Mutating a minibinder against the UPF0145 protein SAV_4658

The starting design is a 74-residue helical minibinder that lays its first two helices across the beta strands and a neighboring helix of its target, the UPF0145 protein SAV_4658 from Streptomyces avermitilis. All structures and binding outcomes here are computed predictions, not measurements.

Target sequence: MGIEEYGGGQGPHSDVLVVTTNDVPGYRVQHVIGEVFGLTVRSRHLGSQIGAGLKSMIGGELKGLTKTLVETRNQAMERLVEQARVRGGNGILMMRFDVTEAADVGTEVCAYGTAVVLVKA

Starting binder: SLREALRAALRRAYERAVRRGVPASTFANMALQVLEDFGYPPRERARVRRRLEVLAGGGRKEDILRYLIAVLSQ

On binder helix 1, R12 and R16 form salt bridges with target E108, and R20 forms one with target E35. Binder R16, R20, V22, T26 and M30 surround the ring of target F37. On helix 2, Q33 and D37 hydrogen-bond to the backbone of a target strand, while E36 and D37 pair with target R79. Each mutant alters the running best binder, initially this design.

The first mutant is M30I/D37W. M30 rests on target F37 and L39, and D37 engages target T40, R79 and the V41 backbone. Against the running best, M30I/D37W likely loses on binding by a wide margin. The binder can no longer be placed reliably. Tryptophan may be too bulky for this polar site, but the two mutations cannot be separated, and both are dropped.

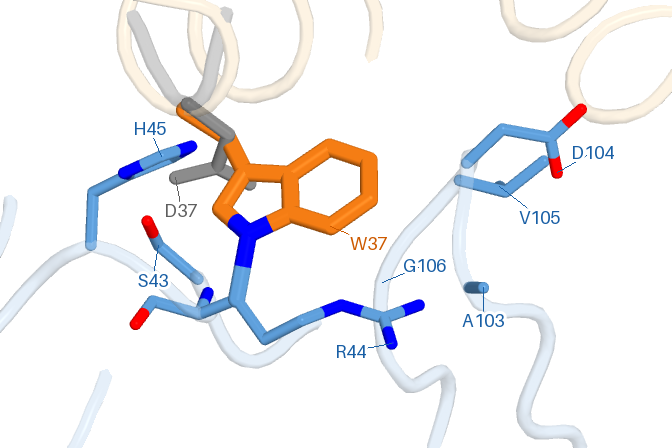
D37W near target S43, H45 and D104, with the old binder overlaid on the new pose (old side chain gray, new one orange, target residues blue). Dashes in these pictures mark polar contacts in a single prediction; the text counts only contacts that most of the models share.

N29D puts a charge on a helix 2 residue that touches target Q83. With this change, the binder is predicted to bind about as strongly. D29 keeps that contact and adds a salt bridge to target R87, which may only repay the cost of pulling water off the two charges. N29 stays.

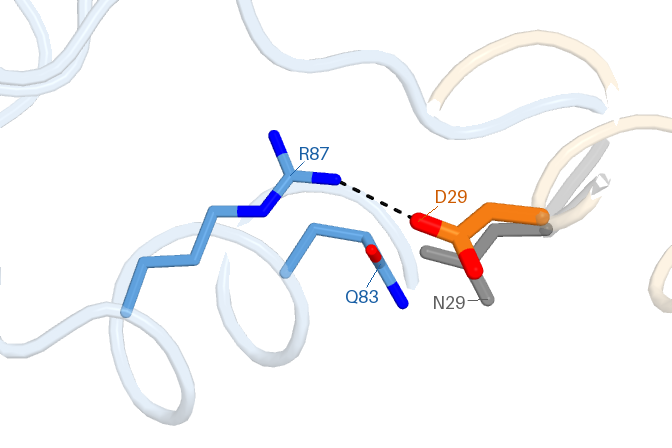
N29D beside target Q83 and R87.

R12H/V22K/N29T/M30V changes four interface residues. R12 meets target A102, V105 and E108, N29 meets target Q83, and V22 and M30 cover target F37. With these mutations, the binder is expected to bind far less tightly, and no dependable arrangement emerges. Losing a salt bridge or disturbing the nonpolar cover on F37 could each contribute. None is kept.

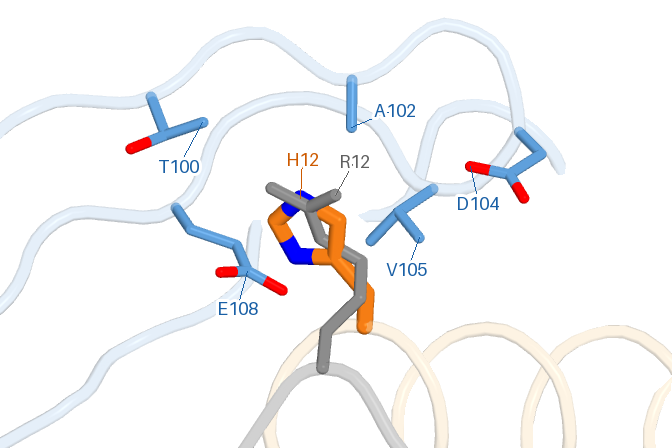
R12H among target T100, A102, V105 and E108.

R20H, late in helix 1, replaces the arginine that pairs with target E35 and lies against target F37 and Y112. Against the running best, R20H likely wins on binding. Histidine touches all three residues and hydrogen-bonds to E35, and binder Q33 gains a hydrogen bond to the target F37 backbone. A compact polar ring plausibly suits a site made of two aromatics and an acid. R20H is carried forward.

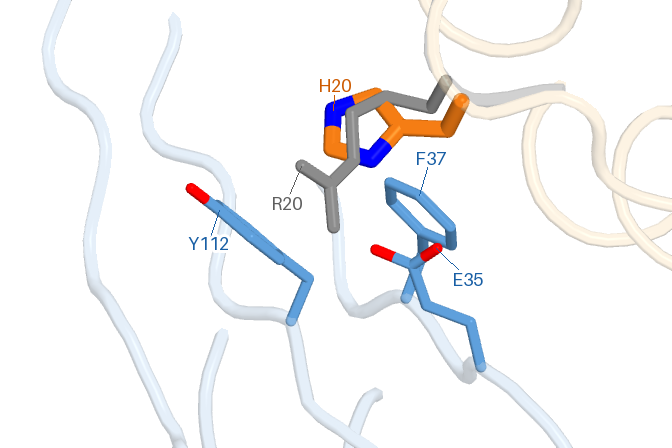
R20H with target E35, F37 and Y112.

R12L removes the helix 1 arginine that contacts target A102 and pairs with target E108. Given this mutation, the binder is predicted to bind less strongly. Leucine touches target T100 and E108 but cannot balance the glutamate's charge, and helix 2 loses contacts along target L39 to V41. The missing salt bridge is a likely cause, and R12 remains.

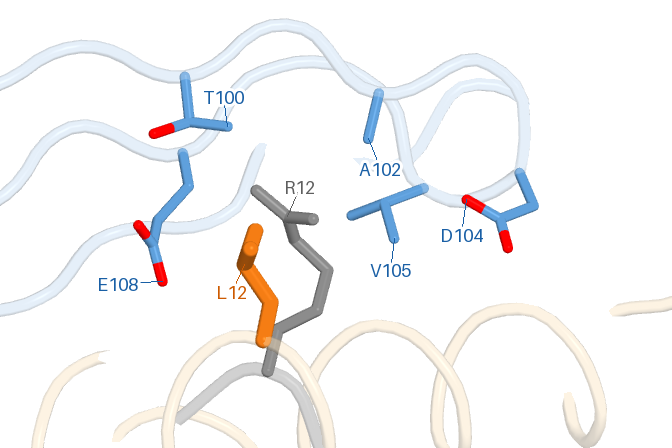
R12L near target T100, A102 and E108.

H20D swaps an acid for the histidine that sits among target E35, F37 and Y112. With H20D, the binder is expected to bind much less tightly. Its position on the target becomes uncertain. Aspartate probably repels E35 and offers the aromatic rings little surface, so H20 is retained.

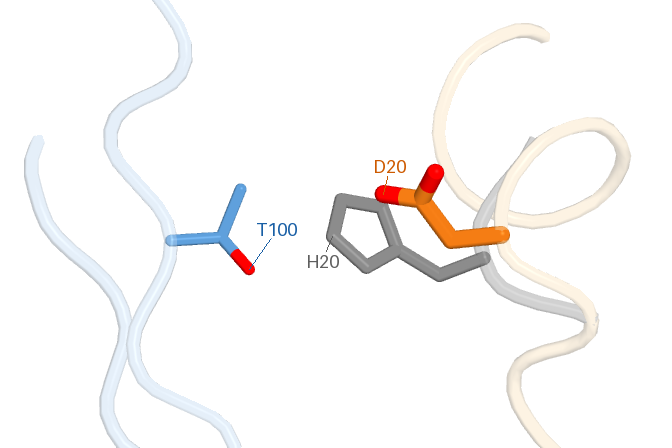
H20D and target T100, with the old binder overlaid on the new pose.

S1L changes the binder's first residue, which only grazes target H45. Against the running best, S1L likely ties on binding. Leucine merely brushes target L46 and Q49, while other contacts come and go. A loose chain end may bury too little of it to matter, and it is not adopted.

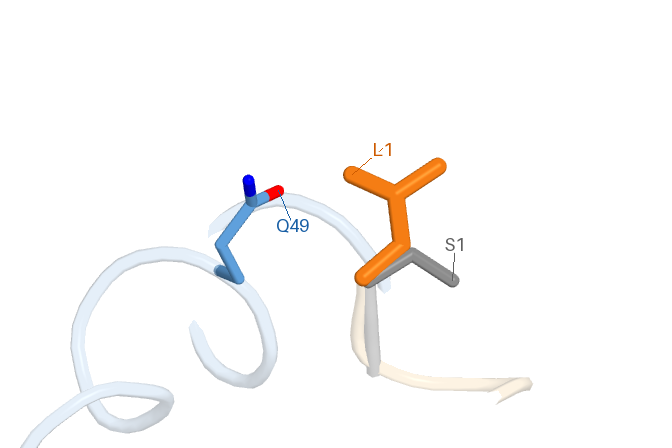
S1L and target Q49, with the old binder overlaid on the new pose.

R19G/T26V alters R19 in helix 1, which has no lasting target contact, and T26 in helix 2, which leans on target F37. So mutated, the binder is predicted to bind about as strongly. G19 finds no partner either, and valine, shaped much like threonine, keeps the F37 contact. The threonine hydroxyl appears dispensable. The running best is unchanged.

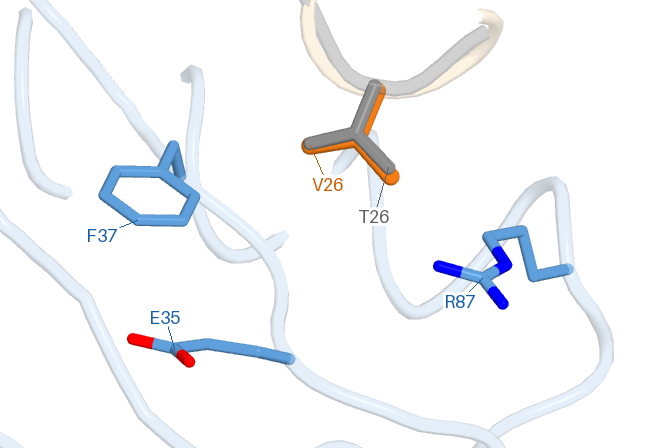
T26V with target E35, F37 and R87.

S1D/L2E places two acids at the binder's N-terminus, where S1 skims target H45 and L2 rests against target H45 and L46. With S1D/L2E, the binder is expected to bind more tightly. D1 still hardly reaches H45, and E2 now touches target I50. No salt bridge appears, and the contacts do not explain the gain. Both mutations join the running best.

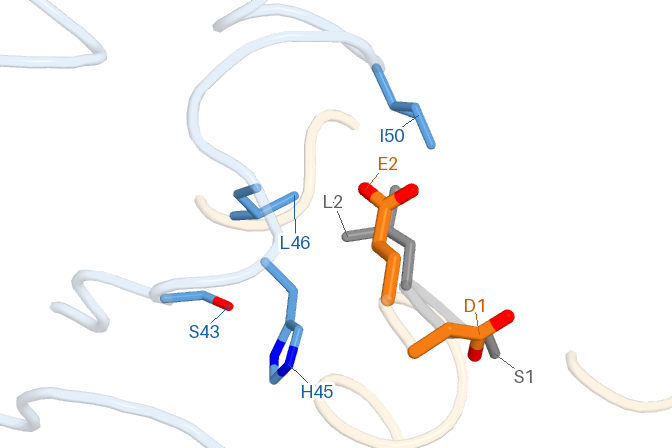
S1D/L2E near target H45, L46 and I50.

E36D/D37L changes both helix 2 acids that pair with target R79, of which D37 also bonds to the target V41 backbone. Against the running best, E36D/D37L likely loses on binding. D36 preserves its salt bridge, whereas L37 lies against target L39, T40 and R79 without either polar interaction. That points toward the leucine, though it is not tested alone. The pair is discarded.

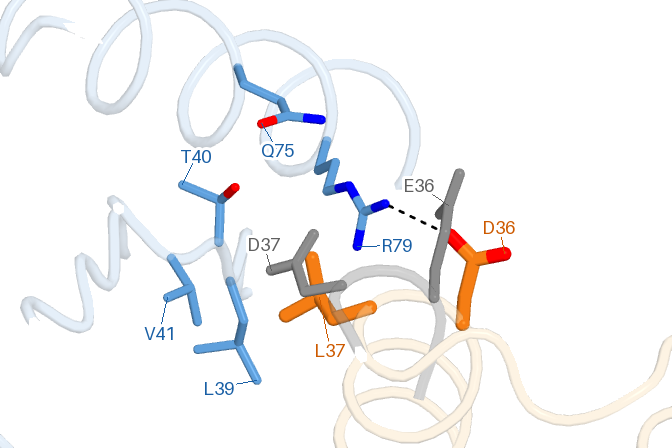
E36D/D37L with target L39, T40, V41 and R79.

A8R/H20R enlarges A8, a helix 1 residue touching target D104, and restores arginine where H20 meets target E35, F37 and Y112. Carrying both, the binder is predicted to bind far less strongly. Yet each arginine makes a salt bridge, R8 to target D104 and R20 to target E35. Elsewhere, binder R16 leaves target F37, binder F38 leaves target S43, and binder E2 nears the like-charged target E61. Undoing R20H probably accounts for some of the loss, with the share of A8R unknown. Neither is kept.

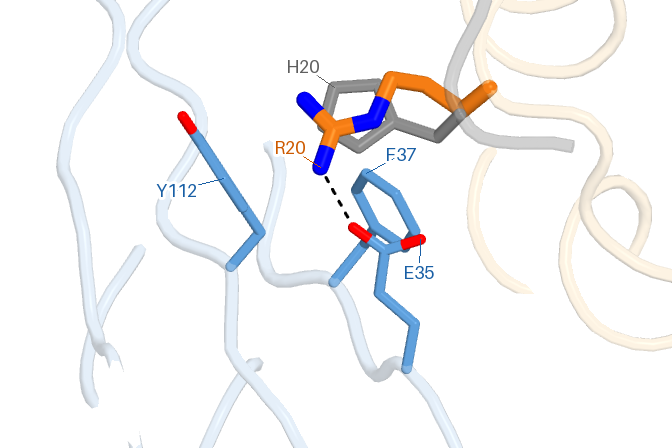
H20R with target E35, F37 and Y112.

D37S shortens the residue that touches target T40, bonds to the target V41 backbone and pairs with target R79. With D37S, the binder is expected to bind about as tightly. Serine keeps the backbone bond and hydrogen-bonds to R79. Alongside the tryptophan and leucine mutants, this suggests that small size and hydrogen bonding matter more here than charge. D37 stays.

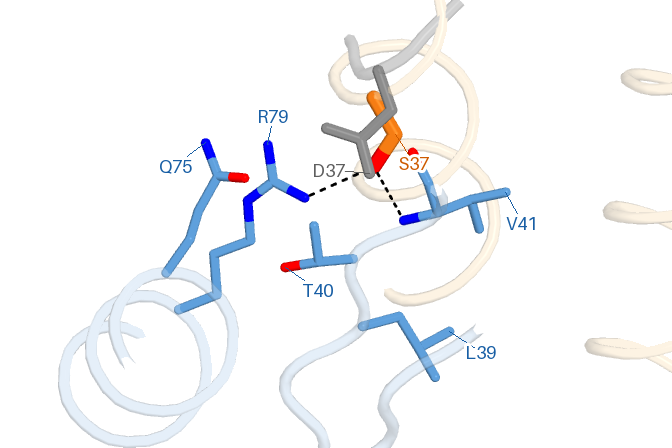
D37S with target T40, V41 and R79.

N29D/G39E changes N29, now hydrogen-bonded to target Q83, and G39, a loop residue with no steady partner. Against the running best, N29D/G39E likely loses on binding. D29 trades that hydrogen bond for a salt bridge to target R87, and E39 reaches target L46. Since N29D alone tied, the loop may miss its flexible glycine, but that tie came in an earlier design. Both are dropped.

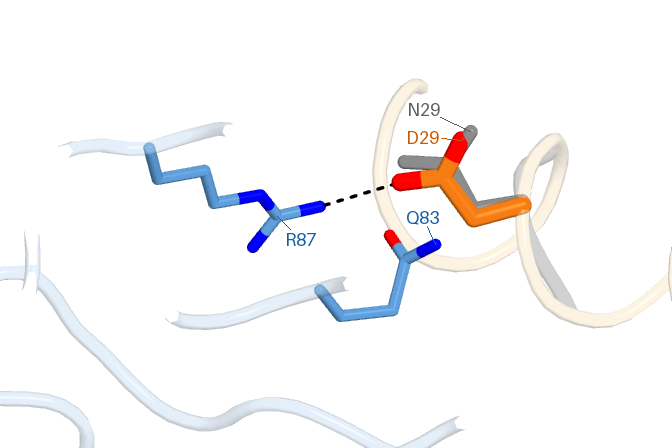
N29D beside target Q83 and R87.

D1S/Q33M/A46E/R49A spans several regions. D1 grazes target H45, while Q33 touches target R79 and bonds to the target backbone at F37 and L39. A46 and R49, in helix 3, make no sustained contact. With this set, the binder is predicted to bind slightly more strongly. The S1 backbone hydrogen-bonds to H45, M33 lies across target G38, L39, R79 and Q83, and both helix 3 positions stay clear. Broader packing by methionine may offset the lost hydrogen bonds, but no single mutation can be credited. All four are carried forward.

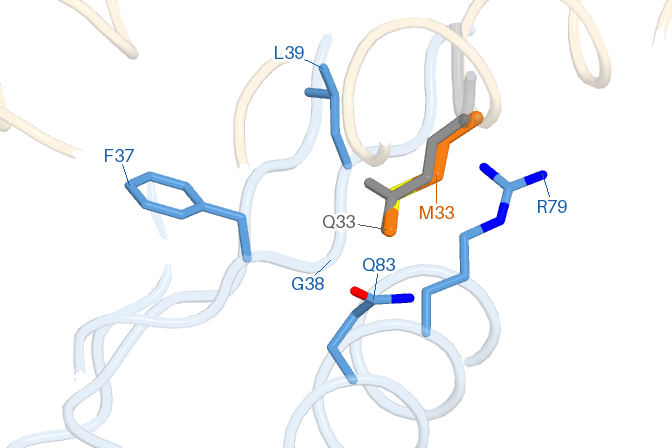
Q33M among target F37, G38, L39, R79 and Q83.

E2L returns leucine to the start of helix 1, where E2 now only brushes target H45. With E2L, the binder is expected to bind less tightly. L2 nonetheless contacts target H45, L46, L54 and M57, and its backbone bonds to target Q49. These added contacts do not explain the loss, although its direction agrees with the S1D/L2E result. E2 remains.

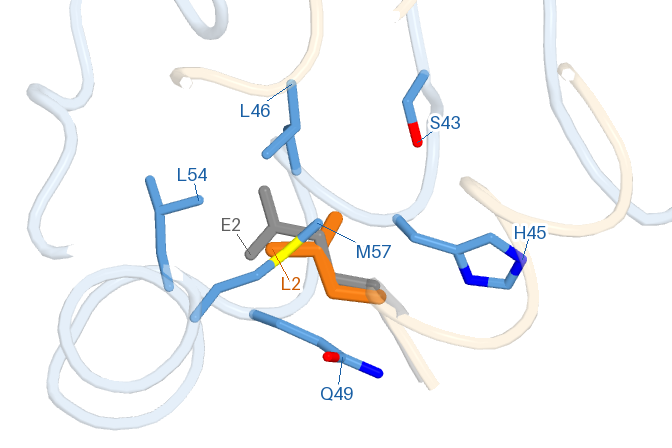
E2L near target H45, L46, L54 and M57, with the old binder overlaid on the new pose.

E2L/M33Q/D37S/G39E revisits four positions. E2 skims target H45, M33 and D37 lie between the target strand and target R79, and G39 has no regular contact. Against the running best, this mutant likely ties on binding. L2 and E39 both meet target L46, Q33 regains its bonds to the target backbone, and S37 bonds to target V41 and R79. Because E2L alone loses, the other changes seem to compensate, though which one does so is unclear. The set is not adopted.

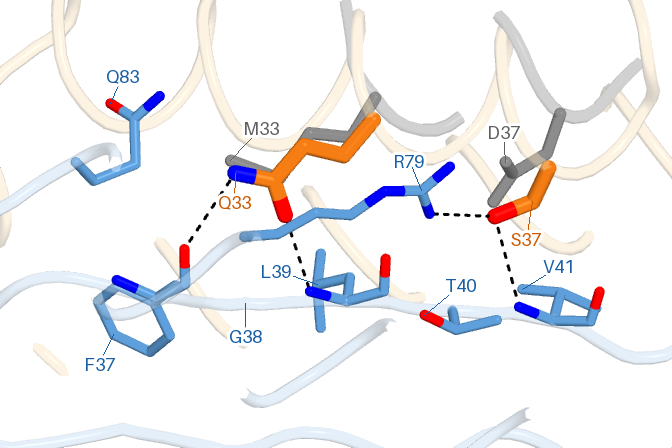
M33Q/D37S with target F37, L39, V41 and R79.

The best design overall is the one produced by D1S/Q33M/A46E/R49A. It differs from the start by L2E/R20H/Q33M/A46E/R49A, since position 1 has returned to serine. It is predicted to bind far more tightly than the starting design, with a confidently modelled interface.

Final binder: SEREALRAALRRAYERAVRHGVPASTFANMALMVLEDFGYPPRERERVARRLEVLAGGGRKEDILRYLIAVLSQ

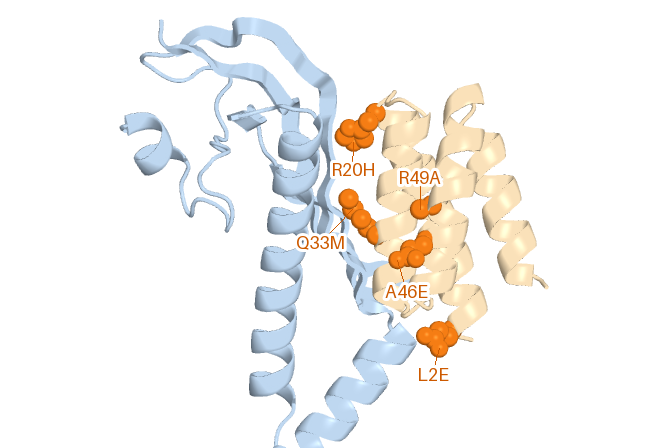
The final complex, with the target pale blue, the binder pale orange and side chains that differ from the start as orange spheres.

The predictions favor a binder that surrounds target F37 and makes well-matched polar contacts on either side. At binder position 20, they prefer histidine to arginine and strongly disfavor aspartate. At position 12, they favor arginine, which can pair with target E108. Binder R16, V22, T26 and M30 complete the cover over F37, and valine appears acceptable at 26. Both mutants that alter M30 fare very poorly, so it is prudent to keep, although it is never changed alone.

Along binder helix 2, the predictions favor a small hydrogen-bonding residue at 37, aspartate or serine, facing the target V41 backbone and R79. Large hydrophobic residues there appear only in losing mutants. Position 33 accepts methionine or glutamine, and an acid at 36 keeps a further link to target R79. At binder position 2, glutamate is favored over leucine for reasons the contacts leave open. Avoid adding salt bridges or hydrophobic contacts at the rim merely because they can form, since those reaching target R87, D104 and L46 come with no predicted gain in binding.